# Shaping a minibinder against a Yersinia acetyltransferase

Let's begin with an arginine. It is the only one at our binding site, and it sits on a loop, while nearby helices and strands supply aromatic rings, leucines and acidic side chains. It belongs to our target, a GNAT family acetyltransferase from Yersinia.

Here is the target sequence: MMILRELTASELHAYKHFFVGEYAEDLATNYGYTQDKALSLAQLSFEQALPDGINTAENKIYCIENDHQRVGYLWYSVNDGGTCAFIKDFCVLPEFQQLGYGKRSLQILEQILVRQGIFEIKLRVAADNPRAKKLYEQLAFVITGYNMAKTLKSE

And here is our starting point, a helical minibinder of 63 residues: GYAVARERVREVVERARARGELDGLLAGELYDIARDNGLTLAEFGQILREVMTKEEIAELFRR

Predicted complex (target, then binder):
Amino acid sequence: MMILRELTASELHAYKHFFVGEYAEDLATNYGYTQDKALSLAQLSFEQALPDGINTAENKIYCIENDHQRVGYLWYSVNDGGTCAFIKDFCVLPEFQQLGYGKRSLQILEQILVRQGIFEIKLRVAADNPRAKKLYEQLAFVITGYNMAKTLKSE
Amino acid sequence: GYAVARERVREVVERARARGELDGLLAGELYDIARDNGLTLAEFGQILREVMTKEEIAELFRR
């Protein structure tokens, strides 16, 4: 049985290390940042988002579990109006990918959010992650725009 | 320094806010200002909290 279990305080340090590594790689790949800059920004993102750790208001971090086995993580925040959730991190661990766990976990999250009166979900998907983009489109997410960048070269 | 970096970051943020262009502002652009002024990551984080609202900071890192 799949559930979204709240991350515990004792698990937060390991999760932070995991999140920062993944997000830094995303930033380096998609924005062309140096590794040092990407790590700094990813670390700062986490610290600014969770000043009170797992007790930070308007944030929920779940461990995705299937049959008591952790298969991934799901972190969202809710806007000030309580009407929209933003998925800050969603991953299925590599050894559990392509088993339908991503779709099932997001469907469970949707039920949780609707019960809380939240009817809008937003996210950013990395340009080099077409598998996640396809999953989100299968769940009826639509693209609302693109953020684009170009580094200019001197001669 | 800190005071120079804070003033420069504030100027960039306020200009973007006044023009309705905050959604095009990148954390990496502001980071470069802090790094070029020799600031630590903690000092940069403090500047962001001084010149941006909590929601603006959250939006900055969503991009």
């Amino acid at each position: 049985m799949m559930i979204l279990r709240e991350l515990t305080a004792s698990e937060l340090h390991a999760y932070k290390h995991f999140f920062v590594g993944e997000y830094a790689e995303d930033l380096a790949t998609n924005y062309g940042y140096t590794q040092d800059k990407a790590l700094s920004l990813a670390q700062l993102s986490f610290e600014q988002a969770l000043p009170d750790g797992i007790n930070t208001a308007e944030n929920k971090i779940y461990c995705i579990e299937n049959d008591h086995q952790r298969v991934g993580y799901l972190w969202y925040s809710v806007n000030d109006g309580g009407t929209c959730a933003f998925i800050k991190d969603f991953c299925v661990l590599p050894e559990f990918q392509q088993l339908g766990y991503g779709k099932r976990s997001l469907q469970i999250l949707e039920q949780i959010l609707v019960r809380q009166g939240i009817f809008e979900i937003k996210l950013r998907v990395a340009a080099d992650n077409p598998r996640a983009k396809k999953l989100y489109e299968q769940l009826a997410f639509v693209i609302t725009g693109y953020n684009m960048a170009k580094t200019l070269k001197s001669e | 320094g800190y005071a120079v970096a804070r003033e420069r970051v504030r100027e960039v943020v306020e200009r973007a806010r006044a023009r309705g262009e905050l959604d095009g502002l990148l954390a990496g652009e502001l980071y470069d200002i802090a790094r070029d002024n020799g600031l630590t990551l903690a000092e940069f984080g403090q500047i962001l909290r001084e010149v941006m609202t909590k929601e603006e900071i959250a939006e900055l890192f969503r991009r």

All the structures are computed, and every verdict on binding comes from assessing those modelled interfaces, with nothing measured. Each trial mutates the best design so far, which we call the baseline.

## Trial 1: Asp32Trp and Gly45Trp

Binding after Asp32Trp and Gly45Trp is predicted to be far weaker. In the baseline, Asp32 on the binder's second helix forms a salt bridge with target Lys37, and Gly45 on its third helix makes a backbone hydrogen bond to target Gln48. With the tryptophans, the binder cannot be placed reliably. Lost charge pairing or added bulk could be responsible, and we keep the starting design.

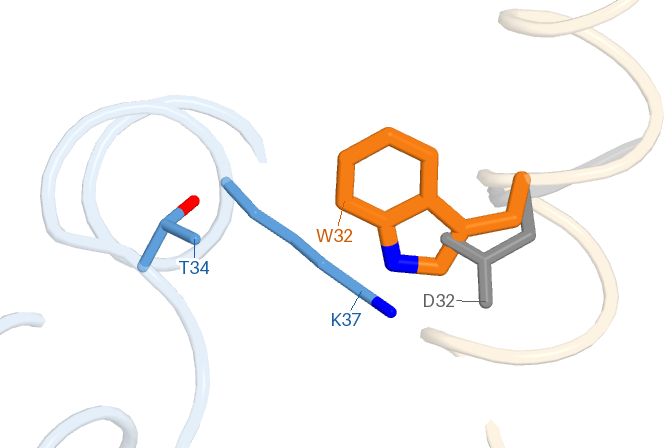
Asp32Trp, laid onto the earlier pose beside target Thr34 and Lys37, with the old side chain gray, the new one orange and target residues blue. These views use one predicted model apiece and draw its polar contacts as dashes; the discussion ignores those that don't recur across predictions.

## Trial 2: Tyr31His

The complex with the binder bearing Tyr31His is predicted to be much looser. This second-helix tyrosine lies across target Lys37, Ser40 and Leu41, whereas histidine keeps only Leu41. The smaller ring probably covers too little of the target's helix, even though binder Gly28 gains a backbone hydrogen bond to target Tyr33.

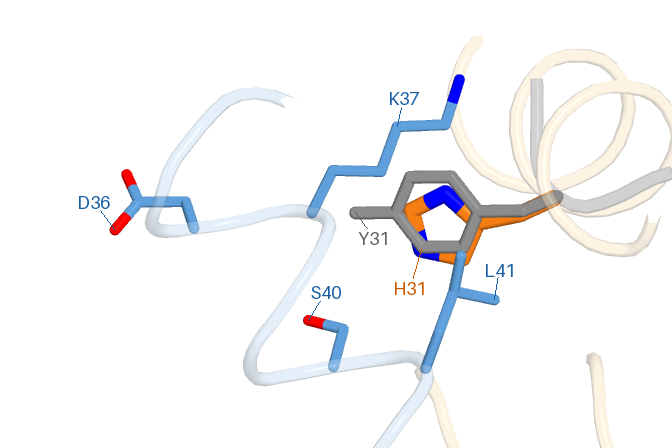
Tyr31His with target Asp36, Lys37, Ser40 and Leu41.

## Trial 3: Phe44Leu and Glu55His

Now take Phe44Leu with Glu55His: far tighter than the baseline, by prediction. On the binder's third helix, leucine meets target Leu44 just as phenylalanine does. On the fourth, Glu55 holds a negative charge close to target Asp80; histidine instead hydrogen-bonds to target Glu58 and Asp80 and rests against Asn79 and Asp80. Elsewhere, binder Gly24, Leu25 and Arg63 gain contacts with target Tyr33, Tyr31 and Glu22, respectively.

Relief of repulsion is an appealing explanation, although the mutations arrive together and neither can claim the credit. We carry both forward.

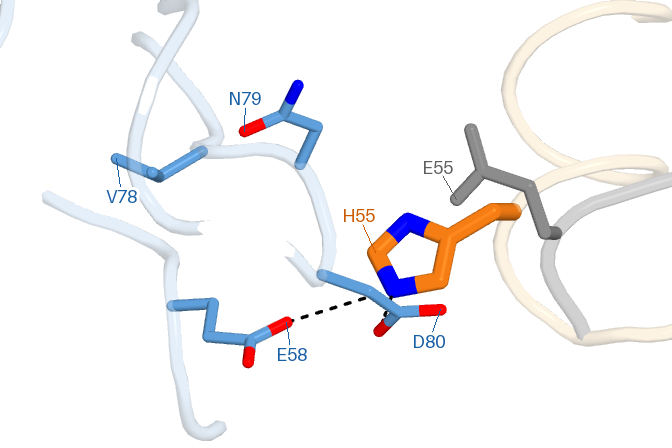
Glu55His with target Glu58, Val78, Asn79 and Asp80.

## Trial 4: Ala58Met and Arg62Val

Relative to this new baseline, Ala58Met with Arg62Val is expected to bind worse. Binder Ala58, on the fourth helix, only grazes target Lys88, while methionine reaches target Phe86. In the binder's tail, valine keeps arginine's contact with Phe86 and adds target Tyr23 and Arg124. But binder His55 lets go of target Asp80, a loss that may outweigh the added packing.

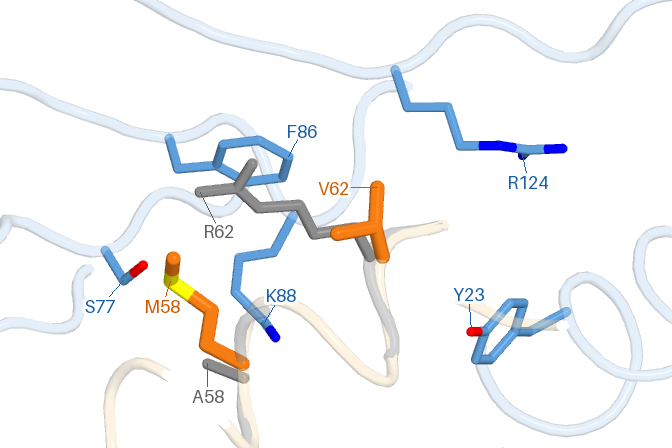
Arg62Val and Ala58Met with target Tyr23, Ser77, Phe86, Lys88 and Arg124.

## Trial 5: Asp23Asn and Gly45Phe

After Asp23Asn and Gly45Phe, computed binding is far weaker. Binder position 23, in a loop, only brushes target Asn147 either way. Phenylalanine settles against target Leu44 and Gln48, which glycine scarcely reaches. Meanwhile binder Arg49 loses its hydrogen bond to target Gln48, and binder Arg63 its salt bridge to target Asp26. Bulk here may unseat the binder, which would also fit trial 1.

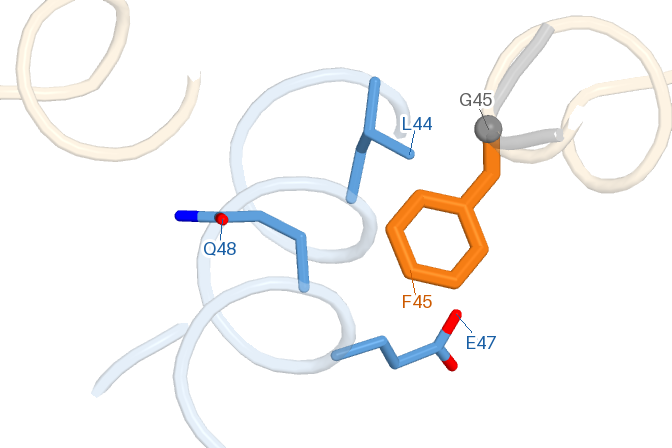
Gly45Phe with target Leu44, Glu47 and Gln48.

## Trial 6: Phe61Gln and Arg62Ala

With Phe61Gln and Arg62Ala, the modelled complex is much looser. Phe61, ending the binder's fourth helix, nestles against target Leu41, Leu44 and Ser45, while binder Arg62 leans on target Phe86. The variant has no dependable pose to inspect, but a polar glutamine and a short alanine plausibly remove too much nonpolar surface.

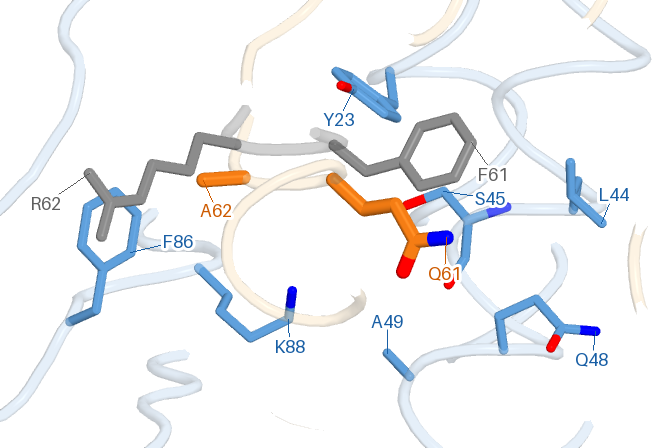
Phe61Gln and Arg62Ala with target residues including Tyr23, Leu44, Ser45 and Phe86.

## Trial 7: Arg63Leu

Consider Arg63Leu alone: looser than the baseline, in the prediction. The binder's terminal arginine lies along target Glu22 and Tyr23, forms salt bridges with Asp26 and Asp89, and makes a backbone hydrogen bond to Arg124, the target arginine we began with. Leucine retains only the Tyr23 contact. We can infer that this acidic patch prefers a long, positively charged side chain.

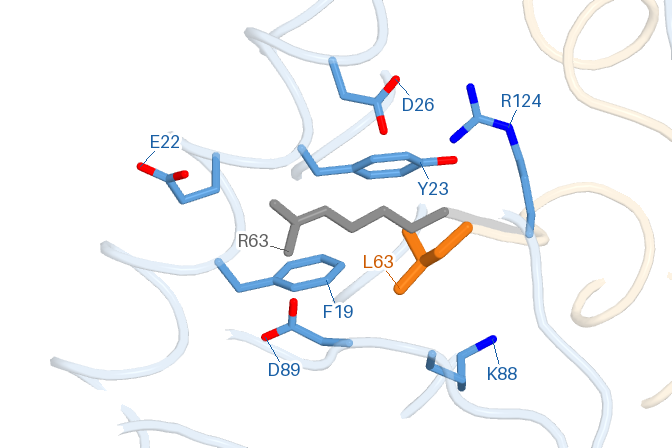
Arg63Leu with target residues including Glu22, Tyr23, Asp26, Asp89 and Arg124.

## Trial 8: Gly24Leu and His55Glu

Compared with the baseline, Gly24Leu with His55Glu is predicted to bind about the same. Leucine, on the binder's second helix, keeps glycine's backbone bond to target Tyr33 and adds packing against target Tyr23, Leu27 and Tyr31. Glutamate gives up histidine's hydrogen bonds and puts like charge back beside target Asp80. A gain and a loss may be cancelling. Neither mutation is kept.

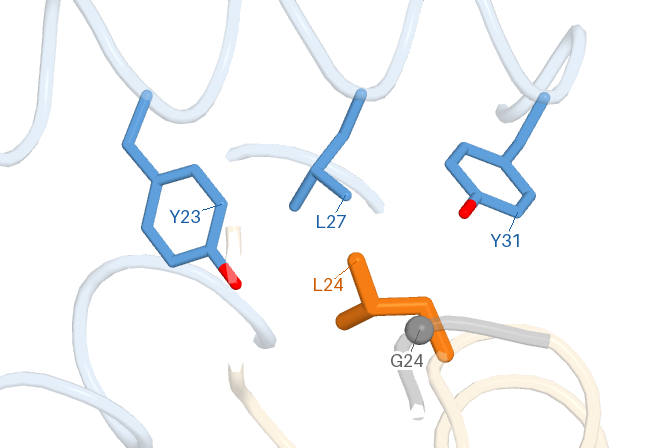
Gly24Leu with target Tyr23, Leu27 and Tyr31.

## Trial 9: Lys54Asn

Binding after Lys54Asn is computed to be far weaker. This fourth-helix lysine pairs with target Glu58, while the shorter, neutral asparagine finds no lasting partner. Notice how the effect spreads: binder His55 loses target Asp80, and binder Arg63 loses target Asp26, although binder Arg62 gains target Arg124. The lysine's salt bridge may help position this whole end of the binder.

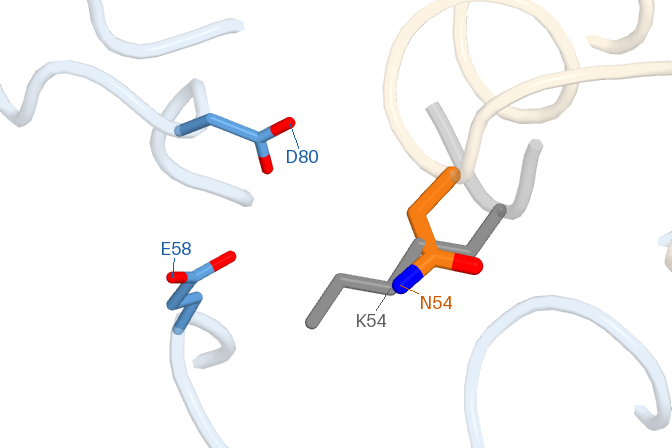
Lys54Asn with target Glu58 and Asp80.

## Trial 10: Phe61Tyr and Arg63Phe

The complex bearing Phe61Tyr and Arg63Phe is expected to be much looser. Tyrosine trades target Leu41 for Gln48, and its backbone hydrogen bond moves from target Tyr23 to Lys88. The new terminal phenylalanine finds aromatic company in target Phe19, Tyr23 and Trp75, but cannot form arginine's salt bridges. That packing seems a poor substitute for charge, though the tyrosine may also contribute.

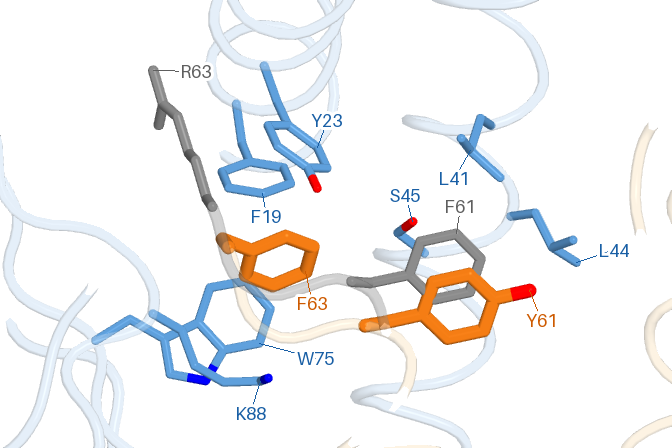
Arg63Phe and Phe61Tyr with target residues including Phe19, Tyr23, Leu44, Trp75 and Lys88.

## Trial 11: Ala58Asp and Phe61Leu

Now take Ala58Asp with Phe61Leu: predicted to be tighter than the baseline. Where alanine hardly reaches target Lys88, aspartate forms a salt bridge. Leucine keeps target Leu44 and Ser45, exchanges Leu41 for Gln48, and adds a backbone hydrogen bond to Ser45. Binder Arg62 also gains a backbone bond to target Tyr23. Charge pairing, a better nonpolar fit, or both could explain this, and the pair joins the baseline.

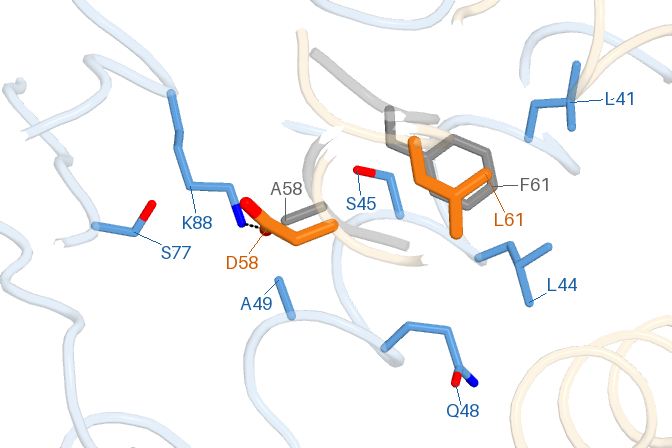
Phe61Leu and Ala58Asp with target residues including Leu41, Leu44, Ser45, Gln48 and Lys88.

## Trial 12: Gly24Ile

Relative to that baseline, Gly24Ile is expected to bind better. The backbone bond to target Tyr33 survives, and isoleucine now lies against target Leu27 and Tyr31, where glycine has no side chain to offer. Binder Leu25 loses target Ala149, and binder Tyr31 loses target Leu41, but covering this hydrophobic patch appears to be worth more. We carry Ile24 forward.

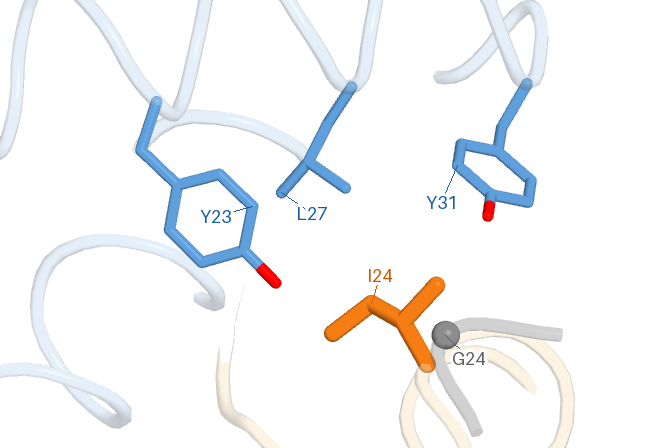
Gly24Ile with target Tyr23, Leu27 and Tyr31.

## Trial 13: His55Asn and Arg63Met

After His55Asn and Arg63Met, predicted binding is far weaker. Asparagine still hydrogen-bonds to target Asp80, but lacks histidine's packing and its bond to target Glu58. Methionine lies among target Phe19, Tyr23, Trp75 and Lys88, giving up the salt bridges to Asp26 and Asp89. Both mutations thin out contacts with the target's acidic residues, so either could be costly.

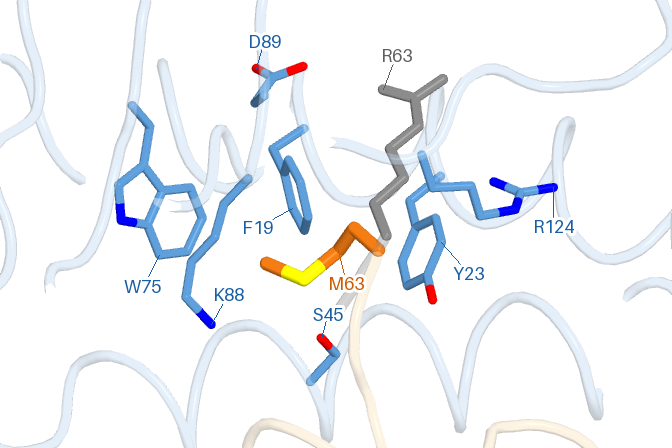
Arg63Met with target residues including Phe19, Tyr23, Trp75, Lys88 and Asp89.

## Trial 14: Ile24Leu and Leu61Phe

With Ile24Leu and Leu61Phe, the complex is modelled as looser. Leucine keeps isoleucine's contacts and adds target Tyr23. Phenylalanine gives up target Gln48 and the backbone bond to Ser45, and binder Arg62 loses its backbone bond to target Tyr23. The lost contacts suggest that leucine suits binder position 61 better, though this trial doesn't isolate it.

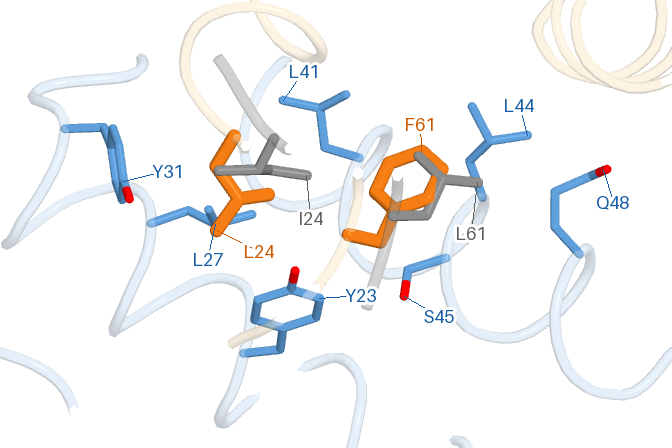
Leu61Phe and Ile24Leu with target residues including Tyr23, Leu27, Tyr31, Ser45 and Gln48.

## Trial 15: Ile57Leu and Arg62Asn

Consider Ile57Leu with Arg62Asn: looser, by prediction. Ile57, on the binder's fourth helix, rests against target Gln48, which the differently branched leucine only skims. Asparagine preserves arginine's contacts with target Tyr23 and Phe86 and adds packing and a hydrogen bond with Lys88. With gains as well as losses, the contacts don't clearly explain the result.

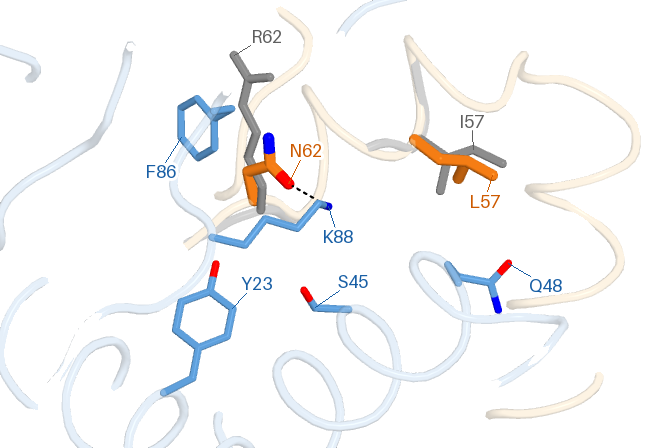
Arg62Asn and Ile57Leu with target Tyr23, Ser45, Gln48, Phe86 and Lys88.

## Trial 16: Asp58Glu

Against the baseline, Asp58Glu is predicted to bind worse. The charge is unchanged, yet the salt bridge to target Lys88 disappears, leaving glutamate only glancing contacts with target Ala49, Asn59, Ser77 and Lys88. Binder His55 also slips off target Asn79. The extra methylene probably puts the carboxylate out of position.

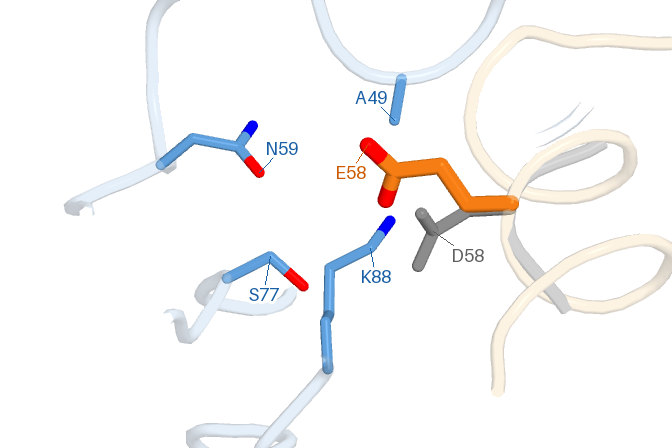
Asp58Glu with target Ala49, Asn59, Ser77 and Lys88.

## Trial 17: Ile24Gly and Leu61Phe

Binding after Ile24Gly and Leu61Phe is expected to be weaker. Glycine surrenders the packing against target Leu27 and Tyr31, and phenylalanine again loses target Gln48 and the backbone bond to Ser45. Binder Lys54 and His55 also release target Glu58. Trial 12 suggests that removing isoleucine accounts for at least part of the decline.

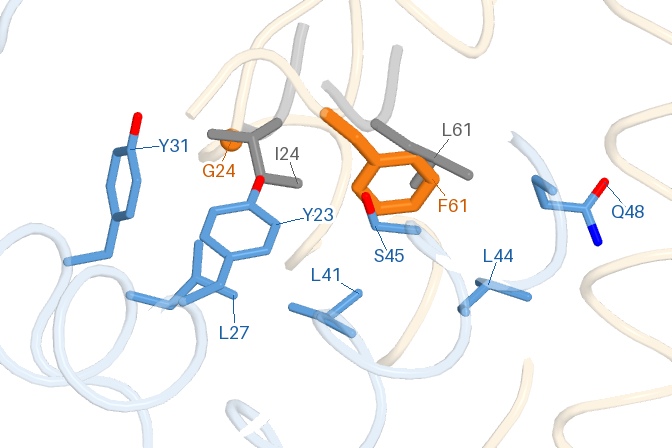
Leu61Phe and Ile24Gly with target residues including Leu27, Tyr31, Leu44, Ser45 and Gln48.

## Trial 18: Tyr31Arg

The complex with the binder bearing Tyr31Arg is predicted to be looser. Tyrosine lies against target Lys37 and Ser40. Arginine keeps Lys37, swaps Ser40 for Leu41, and gains a salt bridge with target Asp36. That bridge apparently cannot replace the ring's fit, and it is telling that histidine in trial 2 also loses Ser40. The tyrosine stays.

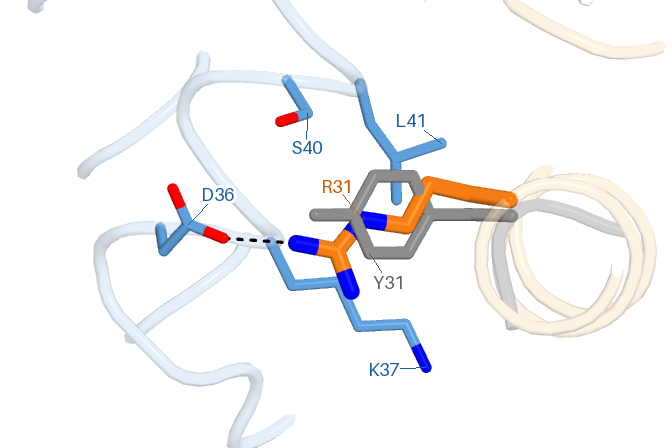
Tyr31Arg with target Asp36, Lys37, Ser40 and Leu41.

## What this target wants

Our best design is the one from trial 12, carrying Gly24Ile, Phe44Leu, Glu55His, Ala58Asp and Phe61Leu. Its interface is modelled with confidence, and it is predicted to bind far better than the start.

Here is its sequence: GYAVARERVREVVERARARGELDILLAGELYDIARDNGLTLAELGQILREVMTKHEIDELLRR

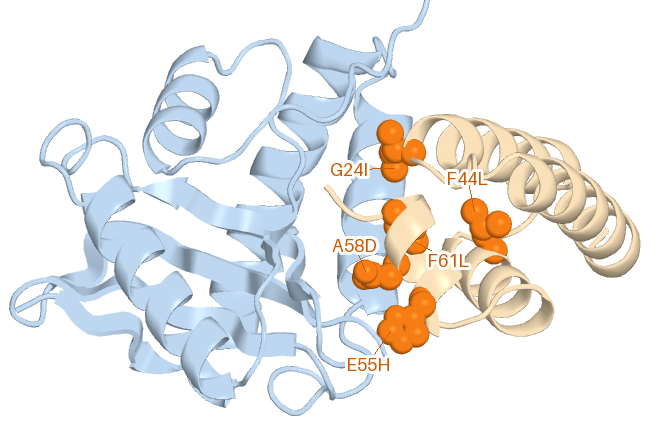
The whole final complex, with the target pale blue, the binder pale orange and side chains that differ from the start as orange spheres.

So what should you take away? First, the predictions favor well-placed polar side chains on the binder's fourth helix and tail. They prefer lysine at 54 for target Glu58, histidine at 55 for target Glu58 and Asp80, a short aspartate at 58 for target Lys88, and arginine at 63 for target Asp26 and Asp89.

Second, they favor close packing along the target's helices: isoleucine at binder position 24 against target Leu27 and Tyr31, tyrosine at 31 across target Lys37 and Ser40, and leucine at 61 against target Leu44, Ser45 and Gln48. Binder Leu41, Leu44 and Ile57 round out that surface. Remember that the preferences at binder positions 55 and 61 rest on paired mutations.

Finally, the predictions argue against a nonpolar residue at binder position 63, a longer acid at 58, losing the lysine at 54 and, less certainly, an acid at 55 or a bulky ring at 45. They favor added hydrophobic contact where it leaves the salt bridges intact.